# Side-chain swaps in a minibinder against protein adenylyltransferase

The target is protein adenylyltransferase: MEYLSKEKIFGIIRQHKGELKKYGVKRIGLFGSFARGEENKSSDVDIIIEFEEGKKNFDNFMDTVFLLEKLFGRDVDILTPESINKHLKPYIMREAIYEEI

The starting minibinder: MTREERYAEILRKMIIEIAEELAENEEQVEMFRKLPKEKFLSLAEKLEKATKEKYGDKLSEEEFEEEVFREGREMLRKFVKMRLKQ

This is the structural model for those sequences.
Amino acid sequence: MEYLSKEKIFGIIRQHKGELKKYGVKRIGLFGSFARGEENKSSDVDIIIEFEEGKKNFDNFMDTVFLLEKLFGRDVDILTPESINKHLKPYIMREAIYEEI
Amino acid sequence: MTREERYAEILRKMIIEIAEELAENEEQVEMFRKLPKEKFLSLAEKLEKATKEKYGDKLSEEEFEEEVFREGREMLRKFVKMRLKQ
Repeated sequence: MEYLSKEKIFGIIRQHKGELKKYGVKRIGLFGSFARGEENKSSDVDIIIEFEEGKKNFDNFMDTVFLLEKLFGRDVDILTPESINKHLKPYIMREAIYEEI
Repeated sequence: MTREERYAEILRKMIIEIAEELAENEEQVEMFRKLPKEKFLSLAEKLEKATKEKYGDKLSEEEFEEEVFREGREMLRKFVKMRLKQ
């Protein structure tokens, strides 16, 4: 069982930028317990995905989620900037840590 | 009909059921009805591969199918929520 942390999450993302670019991913944000350093063994990974213009579609979404869940060994909760609850947005944006793809 | 084709049909019906549950109107549901069959064939293949990689040959055929659709439902629900929040 491998320990997962925000440092490992970003390391994995950086190692797989080629695949993420292929799926049209422009930027990935990490928020939630992993971003705050409060995760435990059962924590989901909370991710914001920003897709390139015209790339937010069924295939790219599925390929991205499958890839990330496989690599992290955890369920991934996905938001896009447009889907963030407006009342939660300030809190999410304040803590989010981004990696450009 | 192959297993992947049967799974794809089930997944297609499943996303429509999820959309009917979550959408505010029929126009929103129609977005999901219009998704081409090959998208669900591709998804079925990925779900089968992921399930086989995770469990190998440890699952009965029925258990394998249940796991494919459990994960498939979760993935489809995430997609529907993402599309309806635009």

All structures and outcomes here are computed predictions, and none has been checked by experiment.

## K78Y

K78Y ranks far lower than the starting design, which serves as the template until something outranks it. Binder Lys78, on helix 4, rests against target Phe61, forms a salt bridge with target Glu69 and hydrogen-bonds to the backbone of target Val76. With tyrosine there, the binder cannot be placed reliably. The lost polar contacts may matter, or the rigid ring may not fit where a flexible chain does.

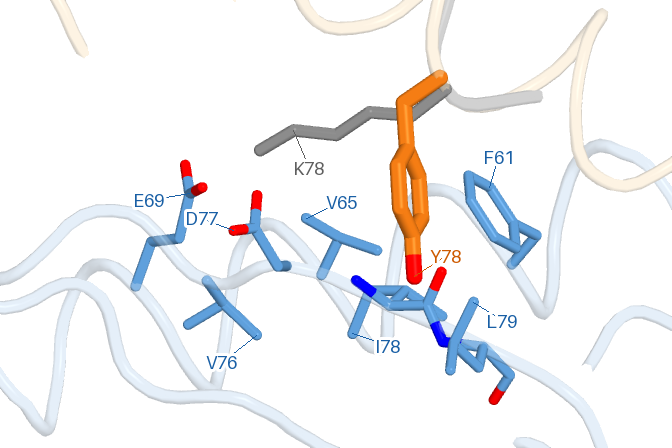
K78Y laid onto the template's pose, with the old side chain gray, the new one orange and target residues, including Phe61, Glu69 and Val76, blue. These views use one predicted model apiece and draw its polar contacts as dashes; the description keeps to bonds found in a majority of the models.

## K46E

K46E is predicted to be very harmful. On binder helix 3, Lys46 pairs with target Asp63 and lies against target Phe66. The glutamate design has no dependable binding mode to inspect, but replacing an attraction to Asp63 with a repulsion is a plausible cause.

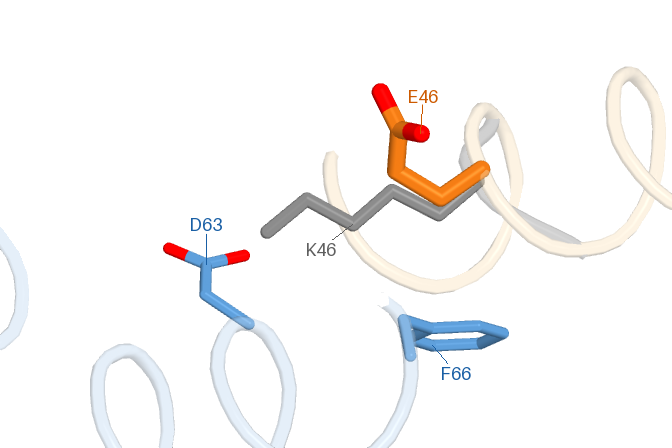
K46E overlaid on the template's pose, beside target Asp63 and Phe66.

## K46I

K46I also gives a much poorer predicted binder, again with an uncertain placement. Isoleucine could in principle cover target Phe66, but it cannot pair with target Asp63. Since both a neutral and an acidic replacement fare badly, the lysine's positive charge probably matters in itself.

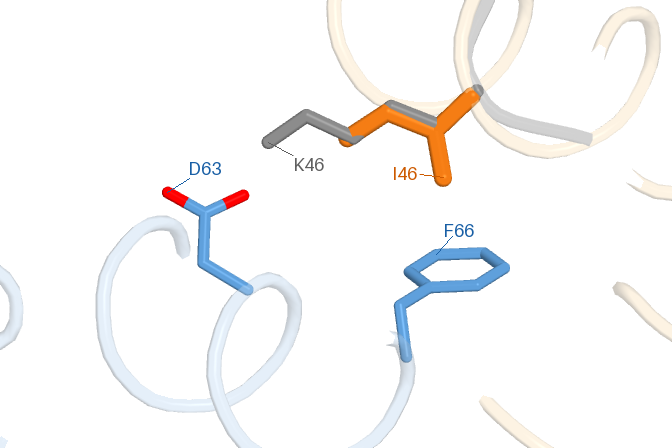
K46I superimposed on the template's pose, with target Asp63 and Phe66.

## M75A

M75A is predicted to be harmless, though without a gain it is not kept. Binder Met75 reaches from helix 4 to target Met62, Val65 and Phe66. Alanine loses Val65 but still meets the other two, so methionine's extra length seems to add little.

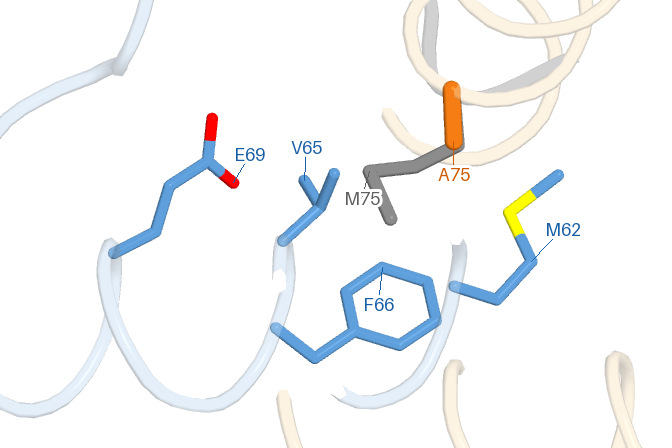
M75A among target Met62, Val65, Phe66 and Glu69.

## L47D

The L47D design ranks far below the template. Leu47 on binder helix 3 sits against target Phe66, and with aspartate no convincing complex emerges. A short, charged side chain is costly to strip of water and likely makes a poor partner for that ring.

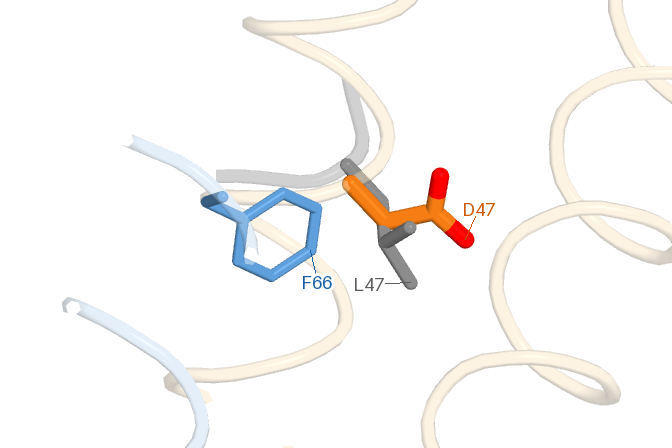
L47D next to target Phe66.

## L43R

L43R makes a far poorer predicted binder. From helix 3, binder Leu43 contacts the hydrophobic patch of target Phe58, Met62 and Phe66. The arginine design finds no trustworthy position, presumably because a large charged group suits this greasy surface badly.

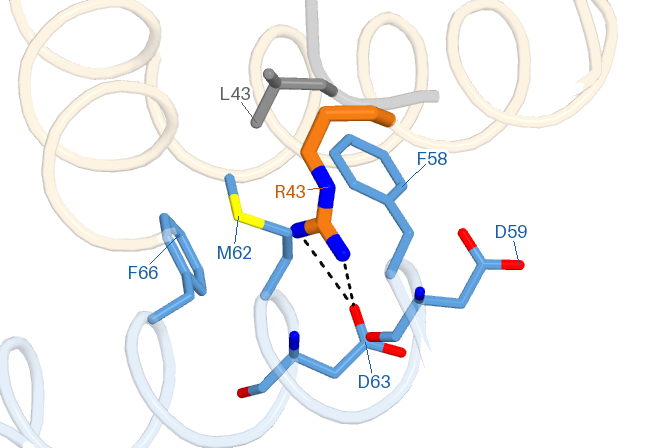
L43R with target Phe58, Asp59, Met62, Asp63 and Phe66.

## E74R

E74R ranks far higher and becomes the template. Glu74 on binder helix 4 holds a negative charge close to target Asp75. Arginine instead forms salt bridges with target Asp75 and Glu69, and binder Lys78 gains its own bridge to that aspartate. Turning repulsion into attraction probably explains the size of the gain.

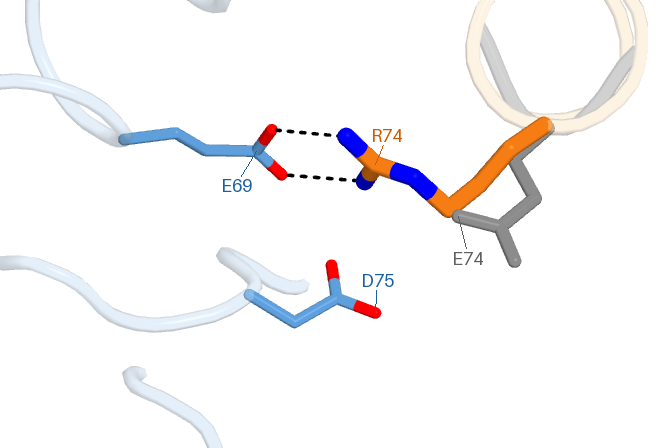
E74R near target Glu69 and Asp75.

## L43K

On the new template, L43K is predicted to be harmful. The lysine keeps leucine's contacts with target Phe58 and Met62 and adds salt bridges to target Asp59 and Asp63, but gives up target Phe66.

Nearby packing shifts too. Binder Met75 and Phe79 lose target Met62 while binder Leu76 picks it up, and binder Ile15 reaches target Phe58. The new charge pairs apparently cannot repay the disturbed hydrophobic fit.

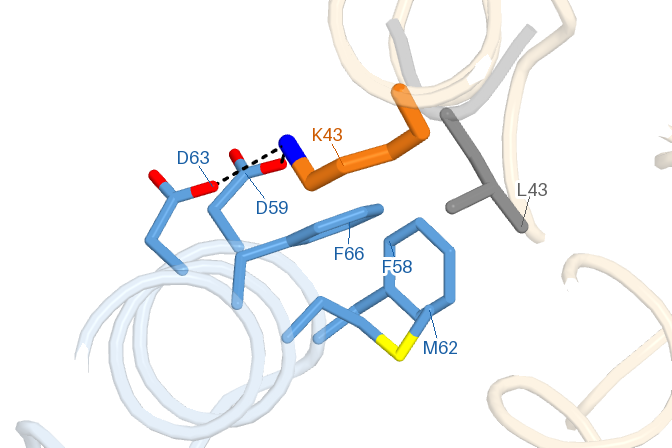
L43K facing target Phe58, Asp59, Met62, Asp63 and Phe66.

## K39R

K39R ranks about level with the template, which stays as it is. Binder Lys39 on helix 3 leans on target Phe58 and Asp59 and forms a salt bridge with the latter. Arginine fits less closely against the aspartate but preserves the bridge and the ring contact, so either basic residue seems to serve.

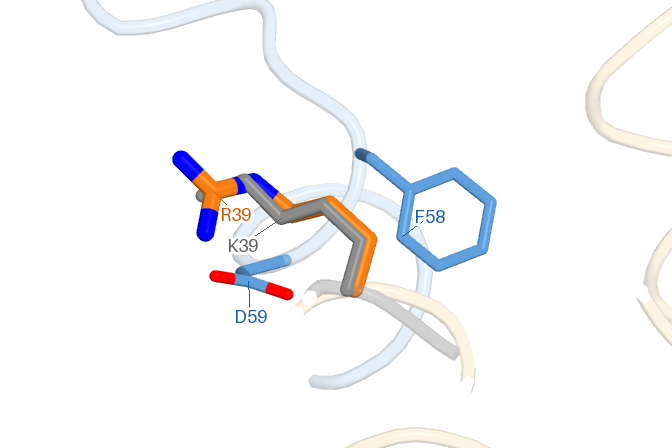
K39R beside target Phe58 and Asp59.

## Q86Y

Q86Y leaves the ranking essentially unchanged and is not carried forward. Gln86, the binder's last residue, touches target Asn85, whereas tyrosine only grazes target Ser83 and Asn85. This loose end probably contributes little with either side chain.

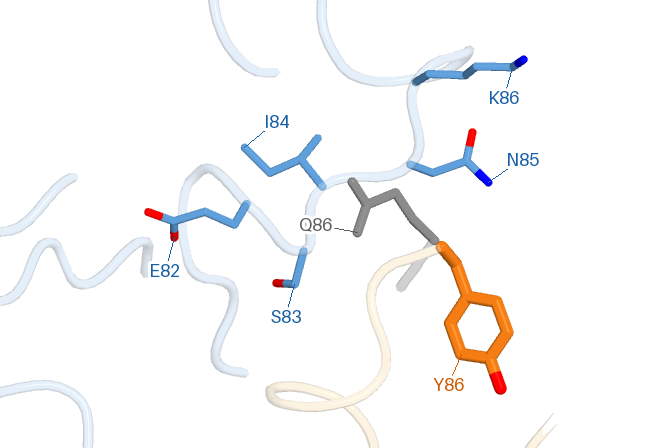
Q86Y alongside the target stretch from Glu82 to Lys86.

## F79G

F79G is predicted to be strongly harmful. Phe79 on binder helix 4 nestles against target Phe58, Phe61 and Met62, which glycine hardly reaches. Binder Lys39, Phe40 and Leu43 also lose target Phe58. New contacts, from binder Ile15 to that ring and from binder Gln86 to target Lys56, do not compensate. The binder's phenylalanine appears to organize the packing around it.

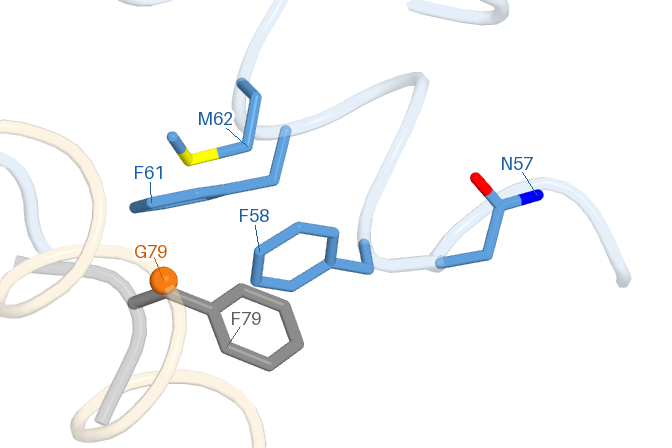
F79G with target Asn57, Phe58, Phe61 and Met62.

## M75G

With M75G, the design ranks lower. Glycine only brushes target Met62 and Phe66, binder Phe40 loses target Phe58, and binder Lys46 loses target Phe66. Since alanine is tolerated on the starting template, even a methyl group may supply enough packing. Glycine's flexibility could also loosen helix 4.

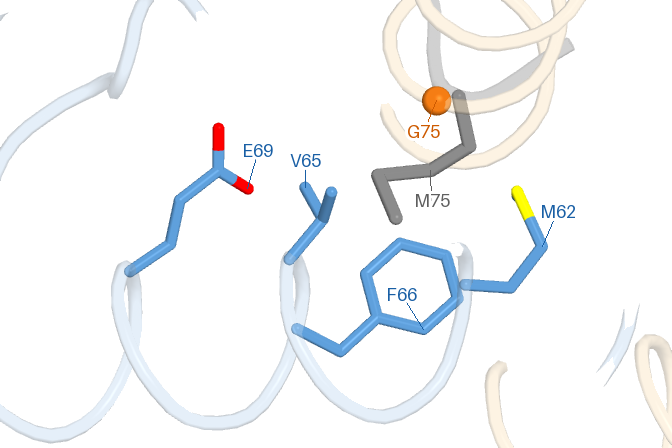
M75G opposite target Met62, Val65, Phe66 and Glu69.

## F79L

F79L yields a much poorer predicted binder. Leucine still meets target Phe58, Phe61 and Met62, so its own contacts do not explain the drop. However, binder Phe40, Leu43 and Leu76 all lose touch with target Phe58. Together with the glycine result, this suggests that the size and flat shape of binder Phe79 hold the cluster together.

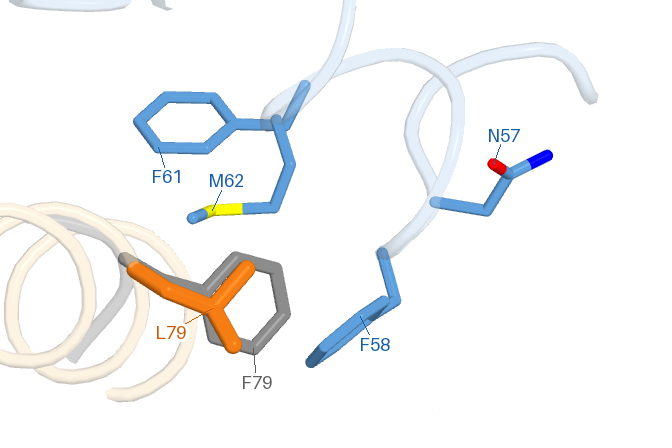
F79L near target Asn57, Phe58, Phe61 and Met62.

## M75K

M75K is predicted to be helpful, making E74R+M75K the template. Lysine's hydrocarbon stem keeps methionine's contacts with target Met62, Val65 and Phe66, while its charged tip pairs with target Glu69.

Elsewhere, binder Ala50, Arg74 and Leu76 settle against target Phe66, Asp75 and Met62, respectively, although binder Phe40 loses target Phe58. Unlike L43K, this swap adds a salt bridge without surrendering any of the position's hydrophobic partners, which may be why it pays off.

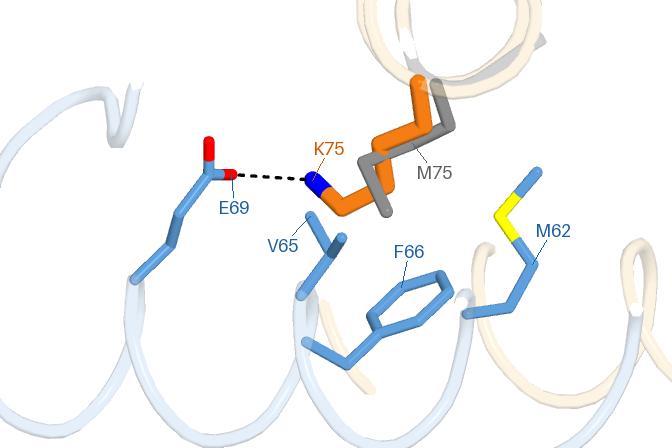
M75K among target Met62, Val65, Phe66 and Glu69.

## K78M

K78M gives a better predicted binder and joins the template. Binder Lys78's salt bridges to target Glu69 and Asp75 disappear, as does its hydrogen bond to target Val76. Methionine keeps target Phe61 and Val65 and extends to Asp77 and Ile78 on the target's strand.

Binder Arg74 takes over the backbone bond to target Val76, and binder Arg83 gains one to target Lys56. On the debit side, binder Leu76 and Phe79 lose target Met62, and binder Glu71 approaches the like charge of target Asp75.

With binder Arg74 and Lys75 already serving the acidic patch, position 78 is probably free to specialize in packing. K78Y lacks that support, so its result may reflect the template as well as the ring.

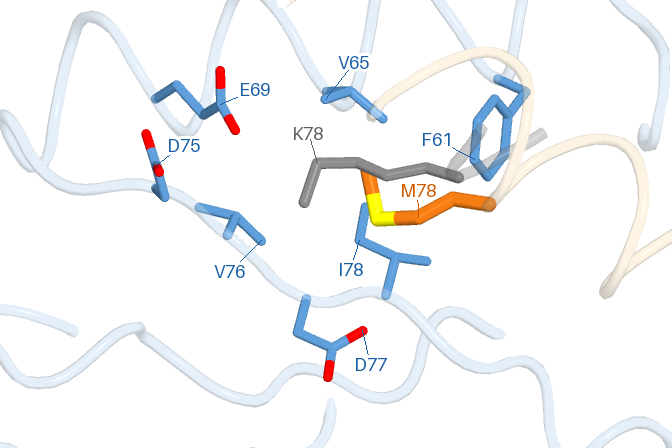
K78M with target Phe61, Val65, Glu69 and Asp75 through Ile78.

## K85H

K85H is predicted to be harmless but no better, so the template keeps lysine. At the end of helix 4, binder Lys85 contacts target Ser83, while histidine merely skims target Glu82 and Ser83. This peripheral contact looks dispensable.

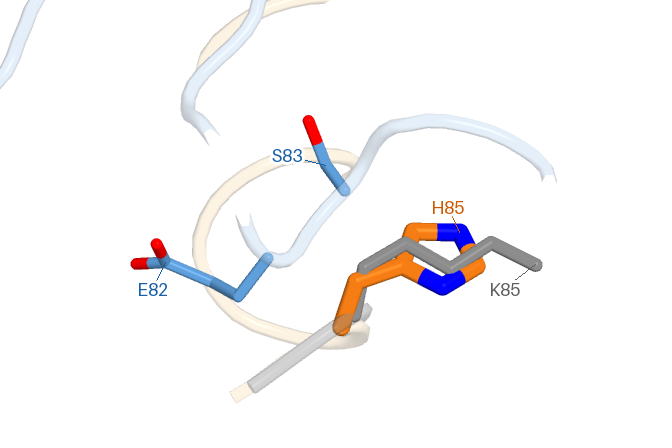
K85H beside target Glu82 and Ser83.

## E4V

The E4V design ranks about the same and is not adopted. Position 4 lies on binder helix 1, where neither glutamate nor valine makes lasting contact with the target, consistent with the lack of effect.

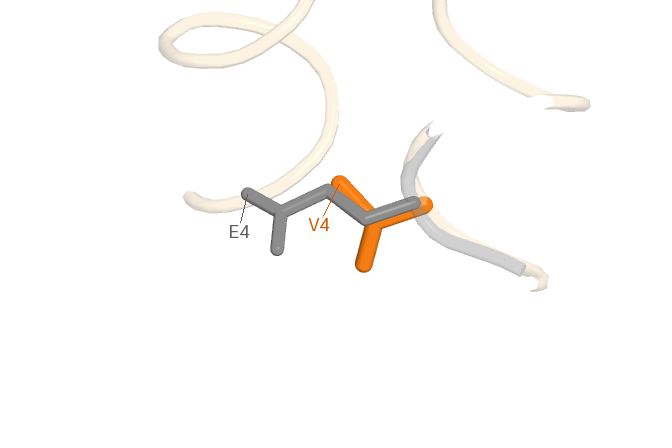
E4V, with no target residue close enough to draw.

## The final design: E74R+M75K+K78M

The best design overall carries E74R+M75K+K78M. It ranks far higher than the start, and its interface is predicted with confidence.

Its sequence: MTREERYAEILRKMIIEIAEELAENEEQVEMFRKLPKEKFLSLAEKLEKATKEKYGDKLSEEEFEEEVFREGRRKLRMFVKMRLKQ

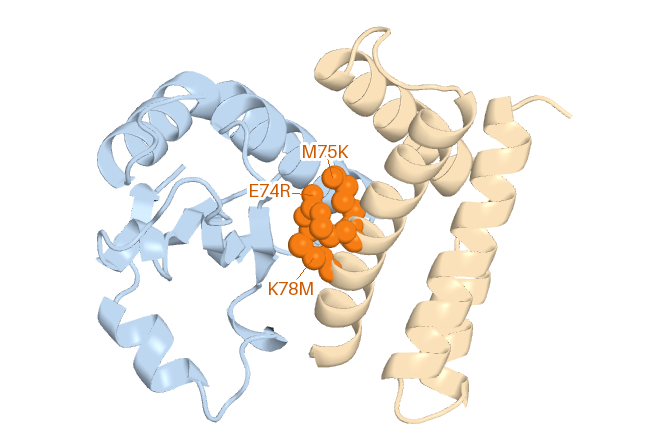
The final complex, with the target pale blue, the binder pale orange and the side chains changed by E74R+M75K+K78M as orange spheres.

## What this target wants

The predictions favor a closely fitted hydrophobic center over target Phe58, Phe61, Met62, Val65 and Phe66. On the binder, that means phenylalanine at 79 and leucine at 43 and 47. They disfavor shrinking the ring, even to leucine, or putting charged residues in place of those leucines.

Around that center, they favor positive charges facing the target's acids: lysine or arginine at binder position 39 for Asp59, lysine at 46 for Asp63, arginine at 74 for Glu69 and Asp75, and lysine at 75 for Glu69. Once the last two are in place, methionine is preferred over lysine at 78.

Binder positions 4, 85 and 86 appear indifferent to the swaps tried. For stronger predicted binding, keep the charge at binder position 46, and avoid glutamate at 74 and glycine at 75 or 79.